# An antibody against a restriction endonuclease S subunit, mutation by mutation

The antibody's variable domains covered a helical surface, part aromatic and part positively charged, and the neighbouring strands of a type I restriction endonuclease subunit S from Bacteroidota, possibly just one domain of it. All structures and changes in binding described here were computed, not measured.

Target: MSEWKKYKLDELGSILNNKRIPLNSRERAERKGKYPYYGASGIVDYIDDFIFEGEHVLISEDGENLRSRQTPIAFKANGKFWVNNHAHIFKGKEDWINDYIVYYLKHRLKPCNFIADTLVSIKVVNLQHGTKT

Starting antibody: VH: EVQLVESGGGLVQPGGSLRLSCAASGYTSDDEPINWVRQAPGKGLEWVGWIDMDGDWTTYAADFKRRFTFSLDTSKSTAYLQMNSLRAEDTAVYYCAKDFEFSIDNNDLRQVWGQGTLVTVSS VL: DIQMTQSPSSLSASVGDRVTITCSASQDIYSLLNWYQQKPGKAPKVLIYFAKKLQSGVPSRFSGSGSGTDFTLTISSLQPEDFATYYCQQFNAPPSTFGQGTKVEIK

Predicted starting complex, target first:
Amino acid sequence: MSEWKKYKLDELGSILNNKRIPLNSRERAERKGKYPYYGASGIVDYIDDFIFEGEHVLISEDGENLRSRQTPIAFKANGKFWVNNHAHIFKGKEDWINDYIVYYLKHRLKPCNFIADTLVSIKVVNLQHGTKT
Amino acid sequence: EVQLVESGGGLVQPGGSLRLSCAASGYTSDDEPINWVRQAPGKGLEWVGWIDMDGDWTTYAADFKRRFTFSLDTSKSTAYLQMNSLRAEDTAVYYCAKDFEFSIDNNDLRQVWGQGTLVTVSS
Amino acid sequence: DIQMTQSPSSLSASVGDRVTITCSASQDIYSLLNWYQQKPGKAPKVLIYFAKKLQSGVPSRFSGSGSGTDFTLTISSLQPEDFATYYCQQFNAPPSTFGQGTKVEIK
Repeated sequence: MSEWKKYKLDELGSILNNKRIPLNSRERAERKGKYPYYGASGIVDYIDDFIFEGEHVLISEDGENLRSRQTPIAFKANGKFWVNNHAHIFKGKEDWINDYIVYYLKHRLKPCNFIADTLVSIKVVNLQHGTKT
Repeated sequence: EVQLVESGGGLVQPGGSLRLSCAASGYTSDDEPINWVRQAPGKGLEWVGWIDMDGDWTTYAADFKRRFTFSLDTSKSTAYLQMNSLRAEDTAVYYCAKDFEFSIDNNDLRQVWGQGTLVTVSS
Repeated sequence: DIQMTQSPSSLSASVGDRVTITCSASQDIYSLLNWYQQKPGKAPKVLIYFAKKLQSGVPSRFSGSGSGTDFTLTISSLQPEDFATYYCQQFNAPPSTFGQGTKVEIK
């Protein structure tokens, strides 16, 4: 039987925020290259090195996009890339978890000012029924 | 197990109104919206829109915005589709569905659909 | 709106045949696509979600592939209970849209 249960993001995969190394615009100007440098809303620049490789989910941590939704607040990044400190970086235990997280954040999360890396909850079905009418 | 049951379908004249119900039984997630999907006889599936389980966040396909209204009665675990200014082309089976219910037993995603309720718009 | 073009609109096949049904999206929908089976008088039943994840309880002869704009549903060896109509659905952006459907009939 299925149960509803809230999951934190770190129970569904790895949050890799501690591996991020933000670079300011001056630092990036001195390190131009071929690898994407991601911010909260997508690619901000291209630099000469990368920290992350493979499919990951980038999630806006803060900024106007969380309210306006003019660009996606969650998206997948693949290949070799770098990430600033305004995007959470997440890798699901399985590939379908990445797809689900992108879908959930795009369509279930109401406009907000901030997403904490430990506060995203995903409910699961709980088949234990109470006495509600 | 979660079940959805639509009701309120029937015969109505052009220009009339009808309210469909989608009653949920069993546990349902507060995070997954109720979708409405219709199917004209012999035709394909058409998404009408969805309502968030709080009842305050709705999205409609463009053709239905002005004539159809979603609502929710959380005390009855029931979603409603109010249809106004009905036309012959609104004749269809109307389904409600809940997308992506996560099942801990199987660690996978599930959908739940009702059986549908027939609306016939005819003089 | 994202248009989903499903092909073919119908096909005739025999038990044991391999059946392939395709959907093309008018823009990138990543993997945000479901496949459904519908039998007459019944609600649609999801077979595949997120383009390739097989729903629990669906036979392994069903499989899905693709990402981006081009998607395929395959039935490796058609069985009598597989004669039905099949739909794809994108849910990347509202309004959610379905393909036109593919009716699979007995030859």

Numbering is sequential along each chain. Antibody residues are labelled heavy-chain or light-chain; unlabelled residues are the target's.

## Heavy-chain D56I, F102Q; light-chain S31Q, L32P

Heavy-chain D56 formed a salt bridge with K110, and heavy-chain F102 packed against Y7 and W96. Light-chain S31 grazed K76 and D99, and light-chain L32 grazed Y103 and K106. The mutant ranked far worse than the starting design. It could not be placed reliably, so no single mutation could be blamed.

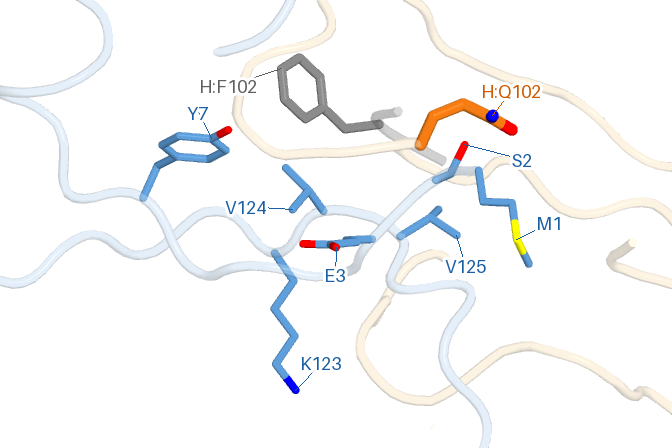
Heavy-chain F102Q overlaid on the earlier pose near Y7 and V124, with the old side chain gray, the new orange and target residues blue. Here and below, any dashes link polar atoms that lie close in one sampled model; the discussion ignores those that don't recur across predictions.

## Heavy-chain L109W

This CDR-H3 leucine lay against W96 and Y100. Tryptophan was predicted to diminish binding. It kept only Y100 and the antibody shifted, suggesting that the larger ring fitted poorly between these aromatics.

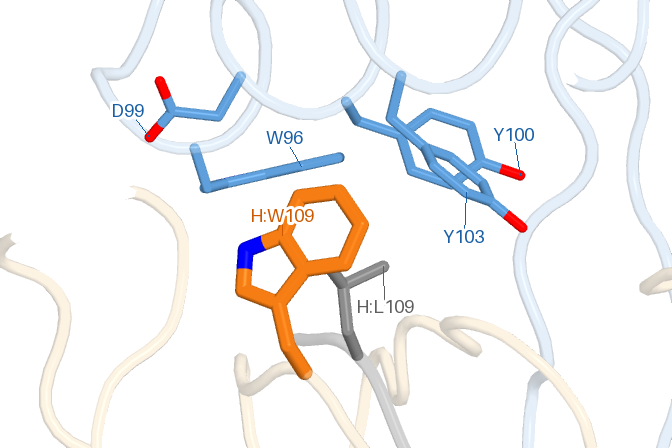
Heavy-chain L109W beside W96 and Y100.

## Heavy-chain S29I

The serine, in CDR-H1, rested on W4. Predicted affinity was essentially unchanged. Isoleucine found no lasting contact, though a new salt bridge between heavy-chain D99 and R108 may have compensated.

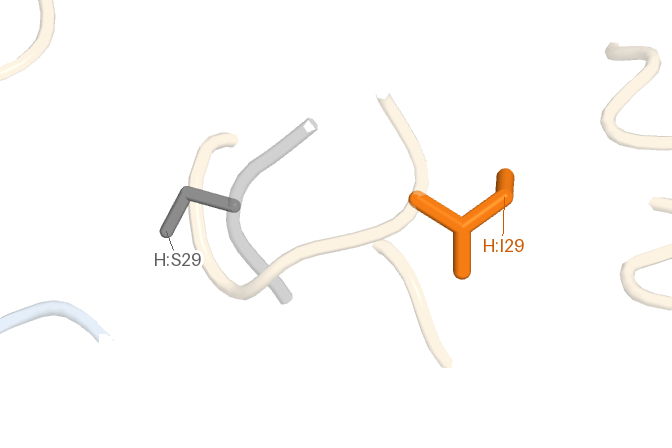
Heavy-chain S29I, with the old antibody overlaid on the new pose and no target residue close enough to draw.

## Heavy-chain F102G, N107G; light-chain S31L, F91Y

Heavy-chain F102 packed against Y7 and W96, and heavy-chain N107 brushed W96. Light-chain S31 skimmed K76 and D99, while light-chain F91 leaned on Y103. These mutations were expected to hurt greatly. No dependable pose emerged; two glycines may have loosened CDR-H3 while removing its aromatic packing.

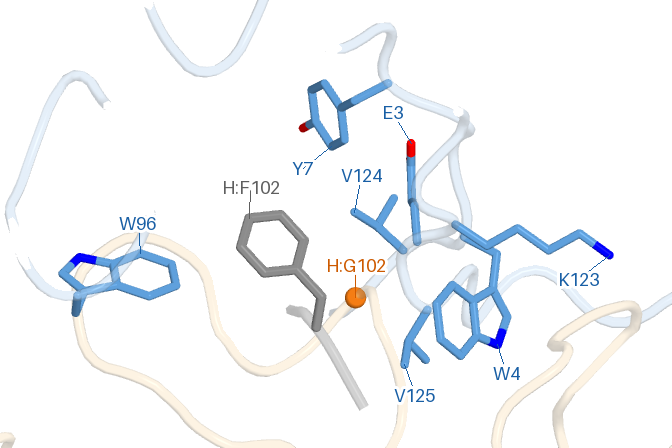
Heavy-chain F102G overlaid on the earlier pose near Y7 and W96.

## Heavy-chain I104T

The isoleucine only just reached K5, Y7 and V124. The mutation was predicted to be neutral. Threonine packed against and hydrogen-bonded to Y7, and heavy-chain D99 again paired with R108, without evident benefit.

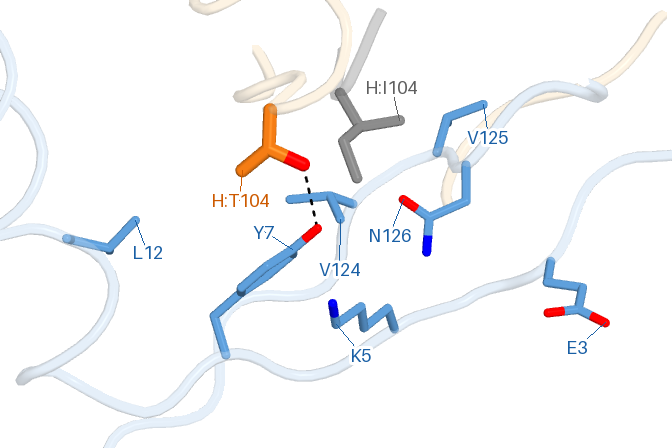
Heavy-chain I104T near K5, Y7 and V124.

## Heavy-chain E32S

This CDR-H1 glutamate packed against W4. The mutant ranked better and became the best design so far. Serine merely grazed R108, but heavy-chain D31 and D99 both gained salt bridges to it. The smaller, uncharged residue perhaps let these aspartates approach the arginine.

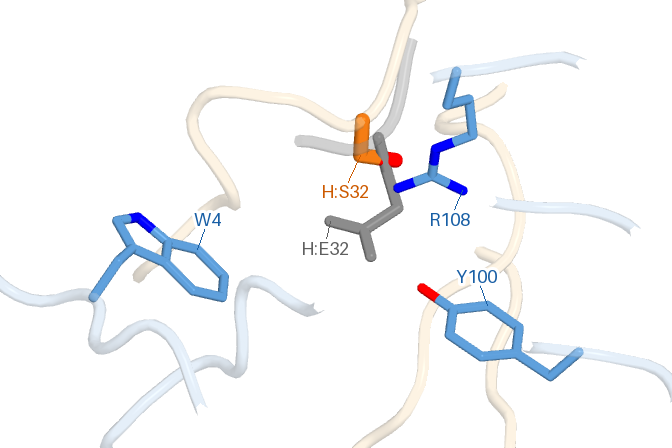
Heavy-chain E32S with W4, Y100 and R108.

## Heavy-chain G26E, T28Q, D99W, F102Y

Heavy-chain G26 had no stable contact, and heavy-chain T28 touched W4. Heavy-chain D99 hydrogen-bonded to Y103 and paired with R108, while heavy-chain F102 now nestled among L12, W96, I97 and Y100. Predicted affinity was much lower. In a shifted pose, the glutamate grazed M1, the glutamine and tryptophan held nothing, and the tyrosine kept only W96. Hydrogen bonds to E94, Y104 and R108 also vanished. Losing the aspartate plausibly contributed.

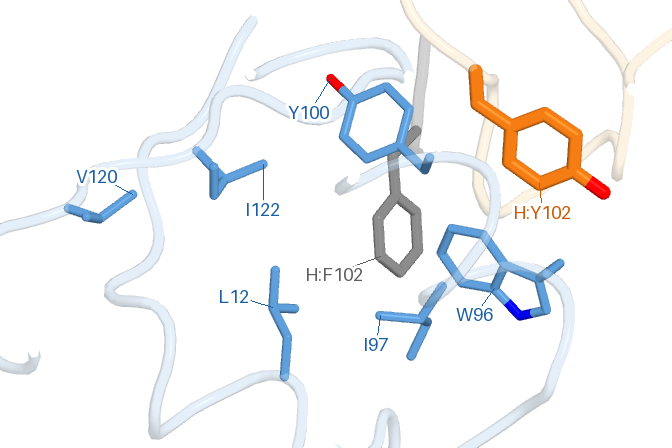
Heavy-chain F102Y near L12, W96, I97 and Y100.

## Heavy-chain S29N, G55S; light-chain F50L

Heavy-chain S29 touched W4, heavy-chain G55 had no regular partner, and light-chain F50 spanned D99, Y100 and Y103. The combination was predicted to be deleterious. The asparagine kept W4 and the serine reached K110, but the leucine packed only on W96. Heavy-chain D31 traded Y104 and R108 for K123. Despite new packing by light-chain Y30, losing the ring across the helix may have been costly.

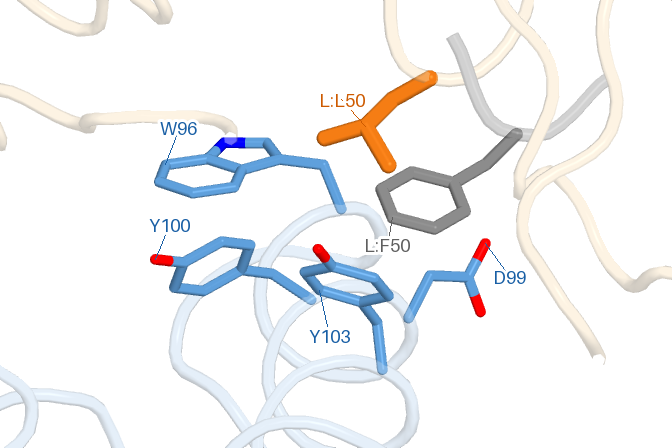
Light-chain F50L beside W96, D99, Y100 and Y103.

## Heavy-chain F100I, S103D; light-chain N92D

Heavy-chain F100 packed on Y100 and Y103, its backbone bonding to R108; heavy-chain S103 was unengaged. Light-chain N92 hydrogen-bonded to K106 and, through backbone, H107. The mutations were predicted to boost binding and were carried forward. The pose moved, isoleucine gave up Y103, heavy-chain D103 stayed unengaged, and heavy-chain N107 lost its bond to E94. Light-chain D92 formed a salt bridge with K106, a plausible but untested source of the gain.

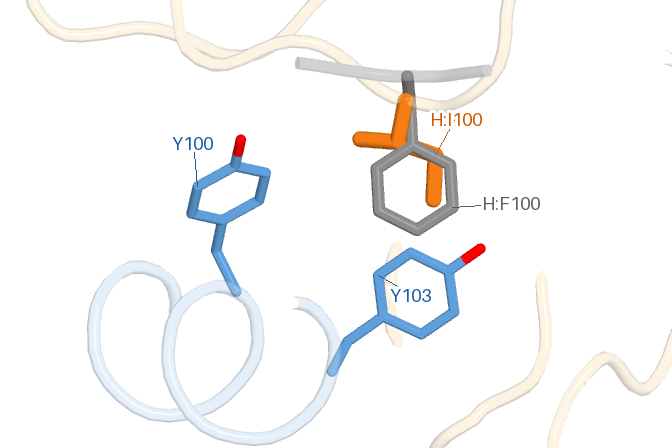
Heavy-chain F100I with Y100 and Y103.

## Heavy-chain Y27Q, T28D, D52Y, N107E

Heavy-chain Y27 lacked a steady contact, heavy-chain T28 touched V125, heavy-chain D52 paired with K110, and heavy-chain N107 brushed W96 and I97. This mutant ranked far worse. The antibody shifted, gaining packing on V124 and V125 but losing several R108 contacts. The tyrosine exchanged the salt bridge for a bond to H107's backbone, and the glutamate bonded to W96 but approached E94. Lost charge pairs and repulsion were likely costs.

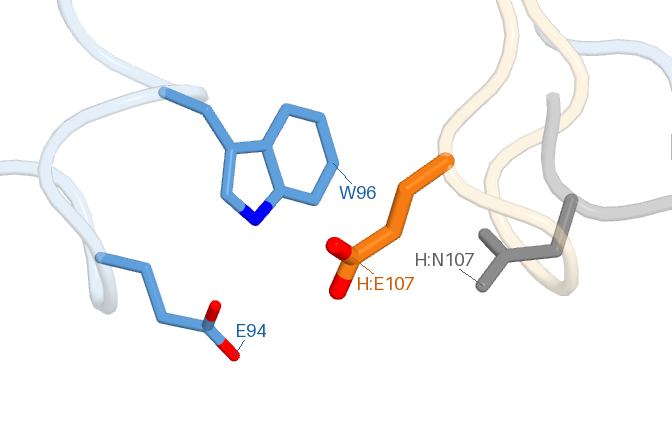
Heavy-chain N107E near E94 and W96, with the old antibody overlaid on the new pose.

## Heavy-chain W57E, E101D; light-chain K52R

Heavy-chain W57 lay against R108 and K110, heavy-chain E101 skimmed Y100, and light-chain K52 had no persistent contact. Predicted affinity stayed about level. The glutamate paired with K110, the aspartate with R108, and the arginine with E55, D95 and D99. These salt bridges may have been offset by the arginine's closeness to K76 and by heavy-chain D54 releasing K110.

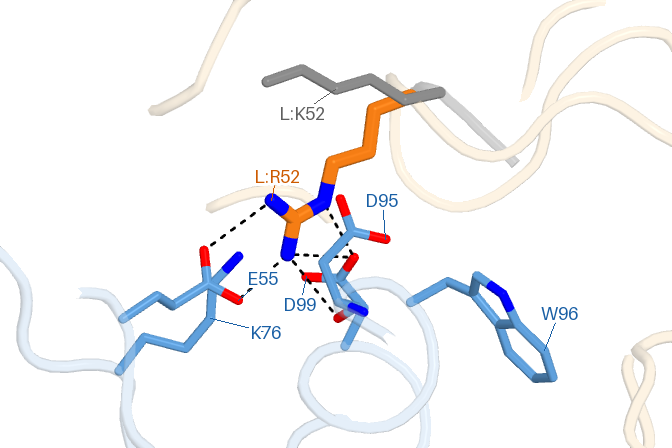
Light-chain K52R among E55, K76, D95 and D99.

## Heavy-chain W57E, R110F; light-chain K52R, F91L

Heavy-chain W57 and light-chain K52 started as before; heavy-chain R110 grazed L127, and light-chain F91 packed on Y103. This set was expected to help and became the best design so far.

The two repeated mutations remade their salt bridges. The phenylalanine packed on V125 and L127, and the leucine kept Y103 while adding a backbone bond to H107. In the shifted pose, heavy-chain F102 reached V124 and made a backbone-to-backbone hydrogen bond with V125. Comparison with the preceding mutant pointed toward heavy-chain R110F or light-chain F91L, without isolating either.

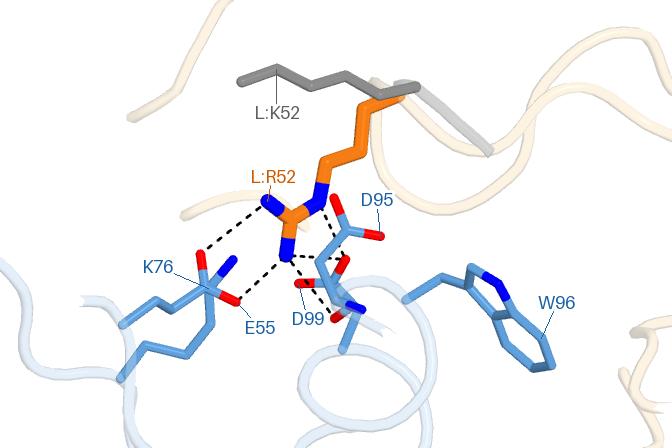
Light-chain K52R with E55, K76, D95, W96 and D99.

## Heavy-chain F102L, D105S; light-chain R52K, D92N

Heavy-chain F102 sat among L12, W96, I97, Y100 and V124, and heavy-chain D105 bonded to Q128's backbone. Light-chain R52 and D92 held their salt bridges. The mutant ranked about the same. Those bridges disappeared, but leucine kept most of the packing and serine bonded to the backbones of L127 and Q128. Either the bridges mattered little or the new bonds compensated.

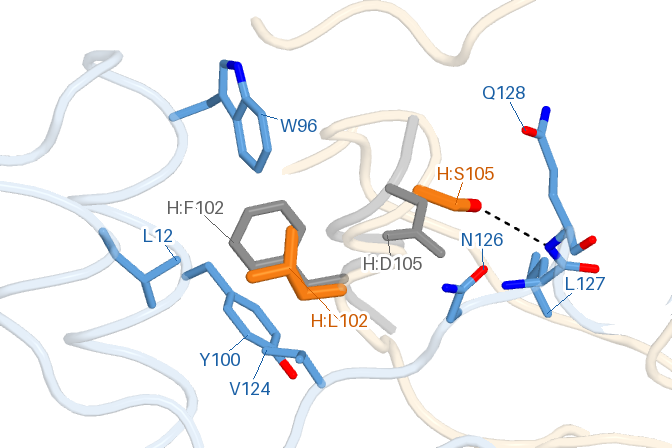
Heavy-chain F102L and D105S near W96, V124, L127 and Q128.

## Heavy-chain I104W, D105T; light-chain K53D, L91H

Heavy-chain I104 packed on Y7, V124 and N126 and paired with V125's backbone; heavy-chain D105 held Q128. Light-chain K53 touched W96, and light-chain L91 engaged Y103 and H107. The change was predicted to be strongly deleterious. With no trustworthy pose, contacts could not explain why.

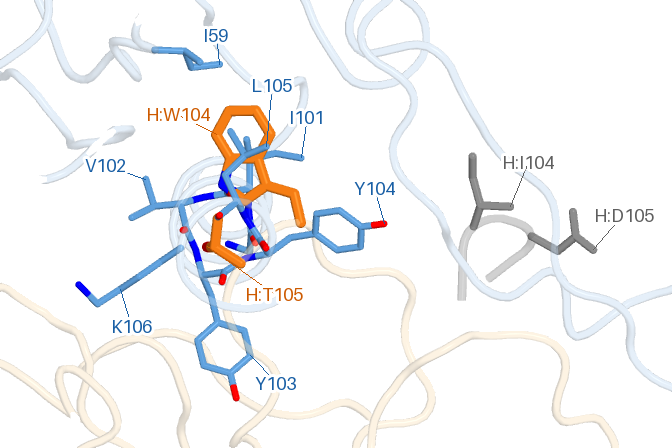
Heavy-chain I104W and D105T overlaid on the earlier pose, with Y100, Y103 and Y104 drawn.

## Heavy-chain S32T, I100R, L109Y

Heavy-chain S32 brushed R108, heavy-chain I100 engaged Y100 and R108, and heavy-chain L109 lay against W96 and Y100. Predicted affinity fell sharply, and the pose became uncertain. Possible causes included an arginine near R108 and another bulky ring replacing the leucine.

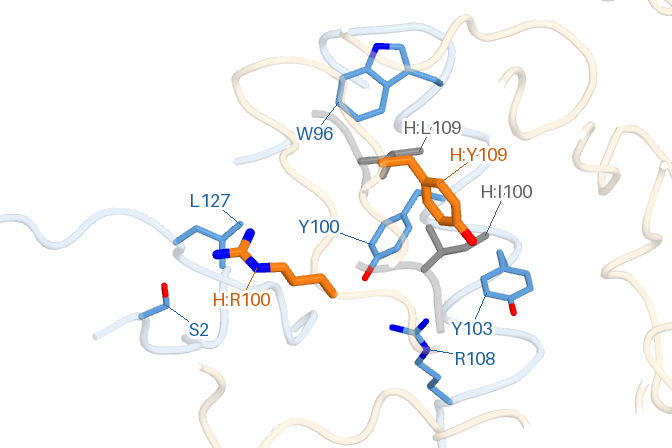
Heavy-chain I100R and L109Y overlaid on the earlier pose near W96, Y100 and R108.

## Heavy-chain F102Y, I104P, D105E

Heavy-chain F102 and I104 packed around V124, both bonding to V125's backbone, while heavy-chain D105 held Q128. The mutant was predicted to be neutral. Both backbone bonds went and glutamate lost Q128, but tyrosine and proline retained most of the packing, which perhaps mattered more. Tyrosine's tolerance here suggested it was not solely responsible for the earlier drop.

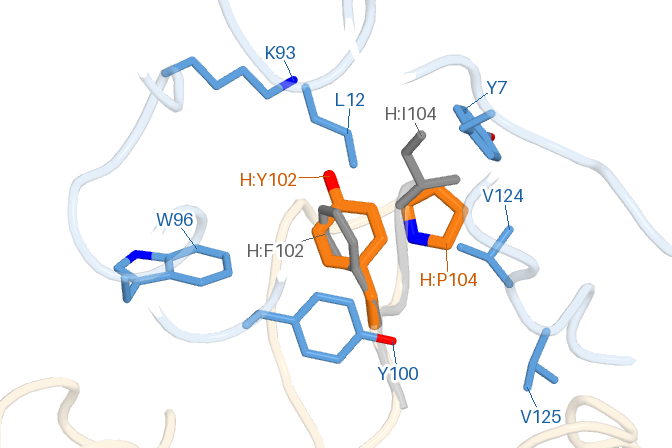
Heavy-chain F102Y and I104P near Y7, W96, Y100 and V124.

## The final design

The best design overall carried heavy-chain E32S, W57E, F100I, S103D and R110F, with light-chain K52R, F91L and N92D. It ranked far better than the start, with a confidently modelled interface.

Final antibody: VH: EVQLVESGGGLVQPGGSLRLSCAASGYTSDDSPINWVRQAPGKGLEWVGWIDMDGDETTYAADFKRRFTFSLDTSKSTAYLQMNSLRAEDTAVYYCAKDIEFDIDNNDLFQVWGQGTLVTVSS VL: DIQMTQSPSSLSASVGDRVTITCSASQDIYSLLNWYQQKPGKAPKVLIYFARKLQSGVPSRFSGSGSGTDFTLTISSLQPEDFATYYCQQLDAPPSTFGQGTKVEIK

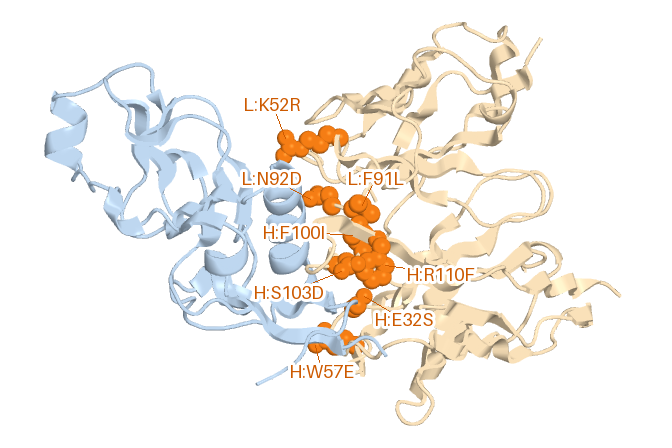
The final complex, with the target pale blue, the antibody pale orange and mutated side chains as orange spheres.

## What this target wants

The predictions favored hydrophobic cover for W96, Y100 and Y103: leucine at heavy-chain 109, phenylalanine at light-chain 50, and phenylalanine, leucine or tyrosine at heavy-chain 102. They also favored CDR-H3 lying along V124 to L127, with nonpolar side chains at heavy-chain 104 and 110.

Around R108 and K110, they favored acidic residues at heavy-chain 31, 52 and 99, alongside a small serine at heavy-chain 32. Extra salt bridges did not reliably improve predicted binding.

Tryptophan at heavy-chain 109 was the clearest thing to avoid. Removing those acids, putting glycine or glutamine at heavy-chain 102, and placing like charges near E94 or R108 also looked unfavorable, although each was seen only alongside other mutations.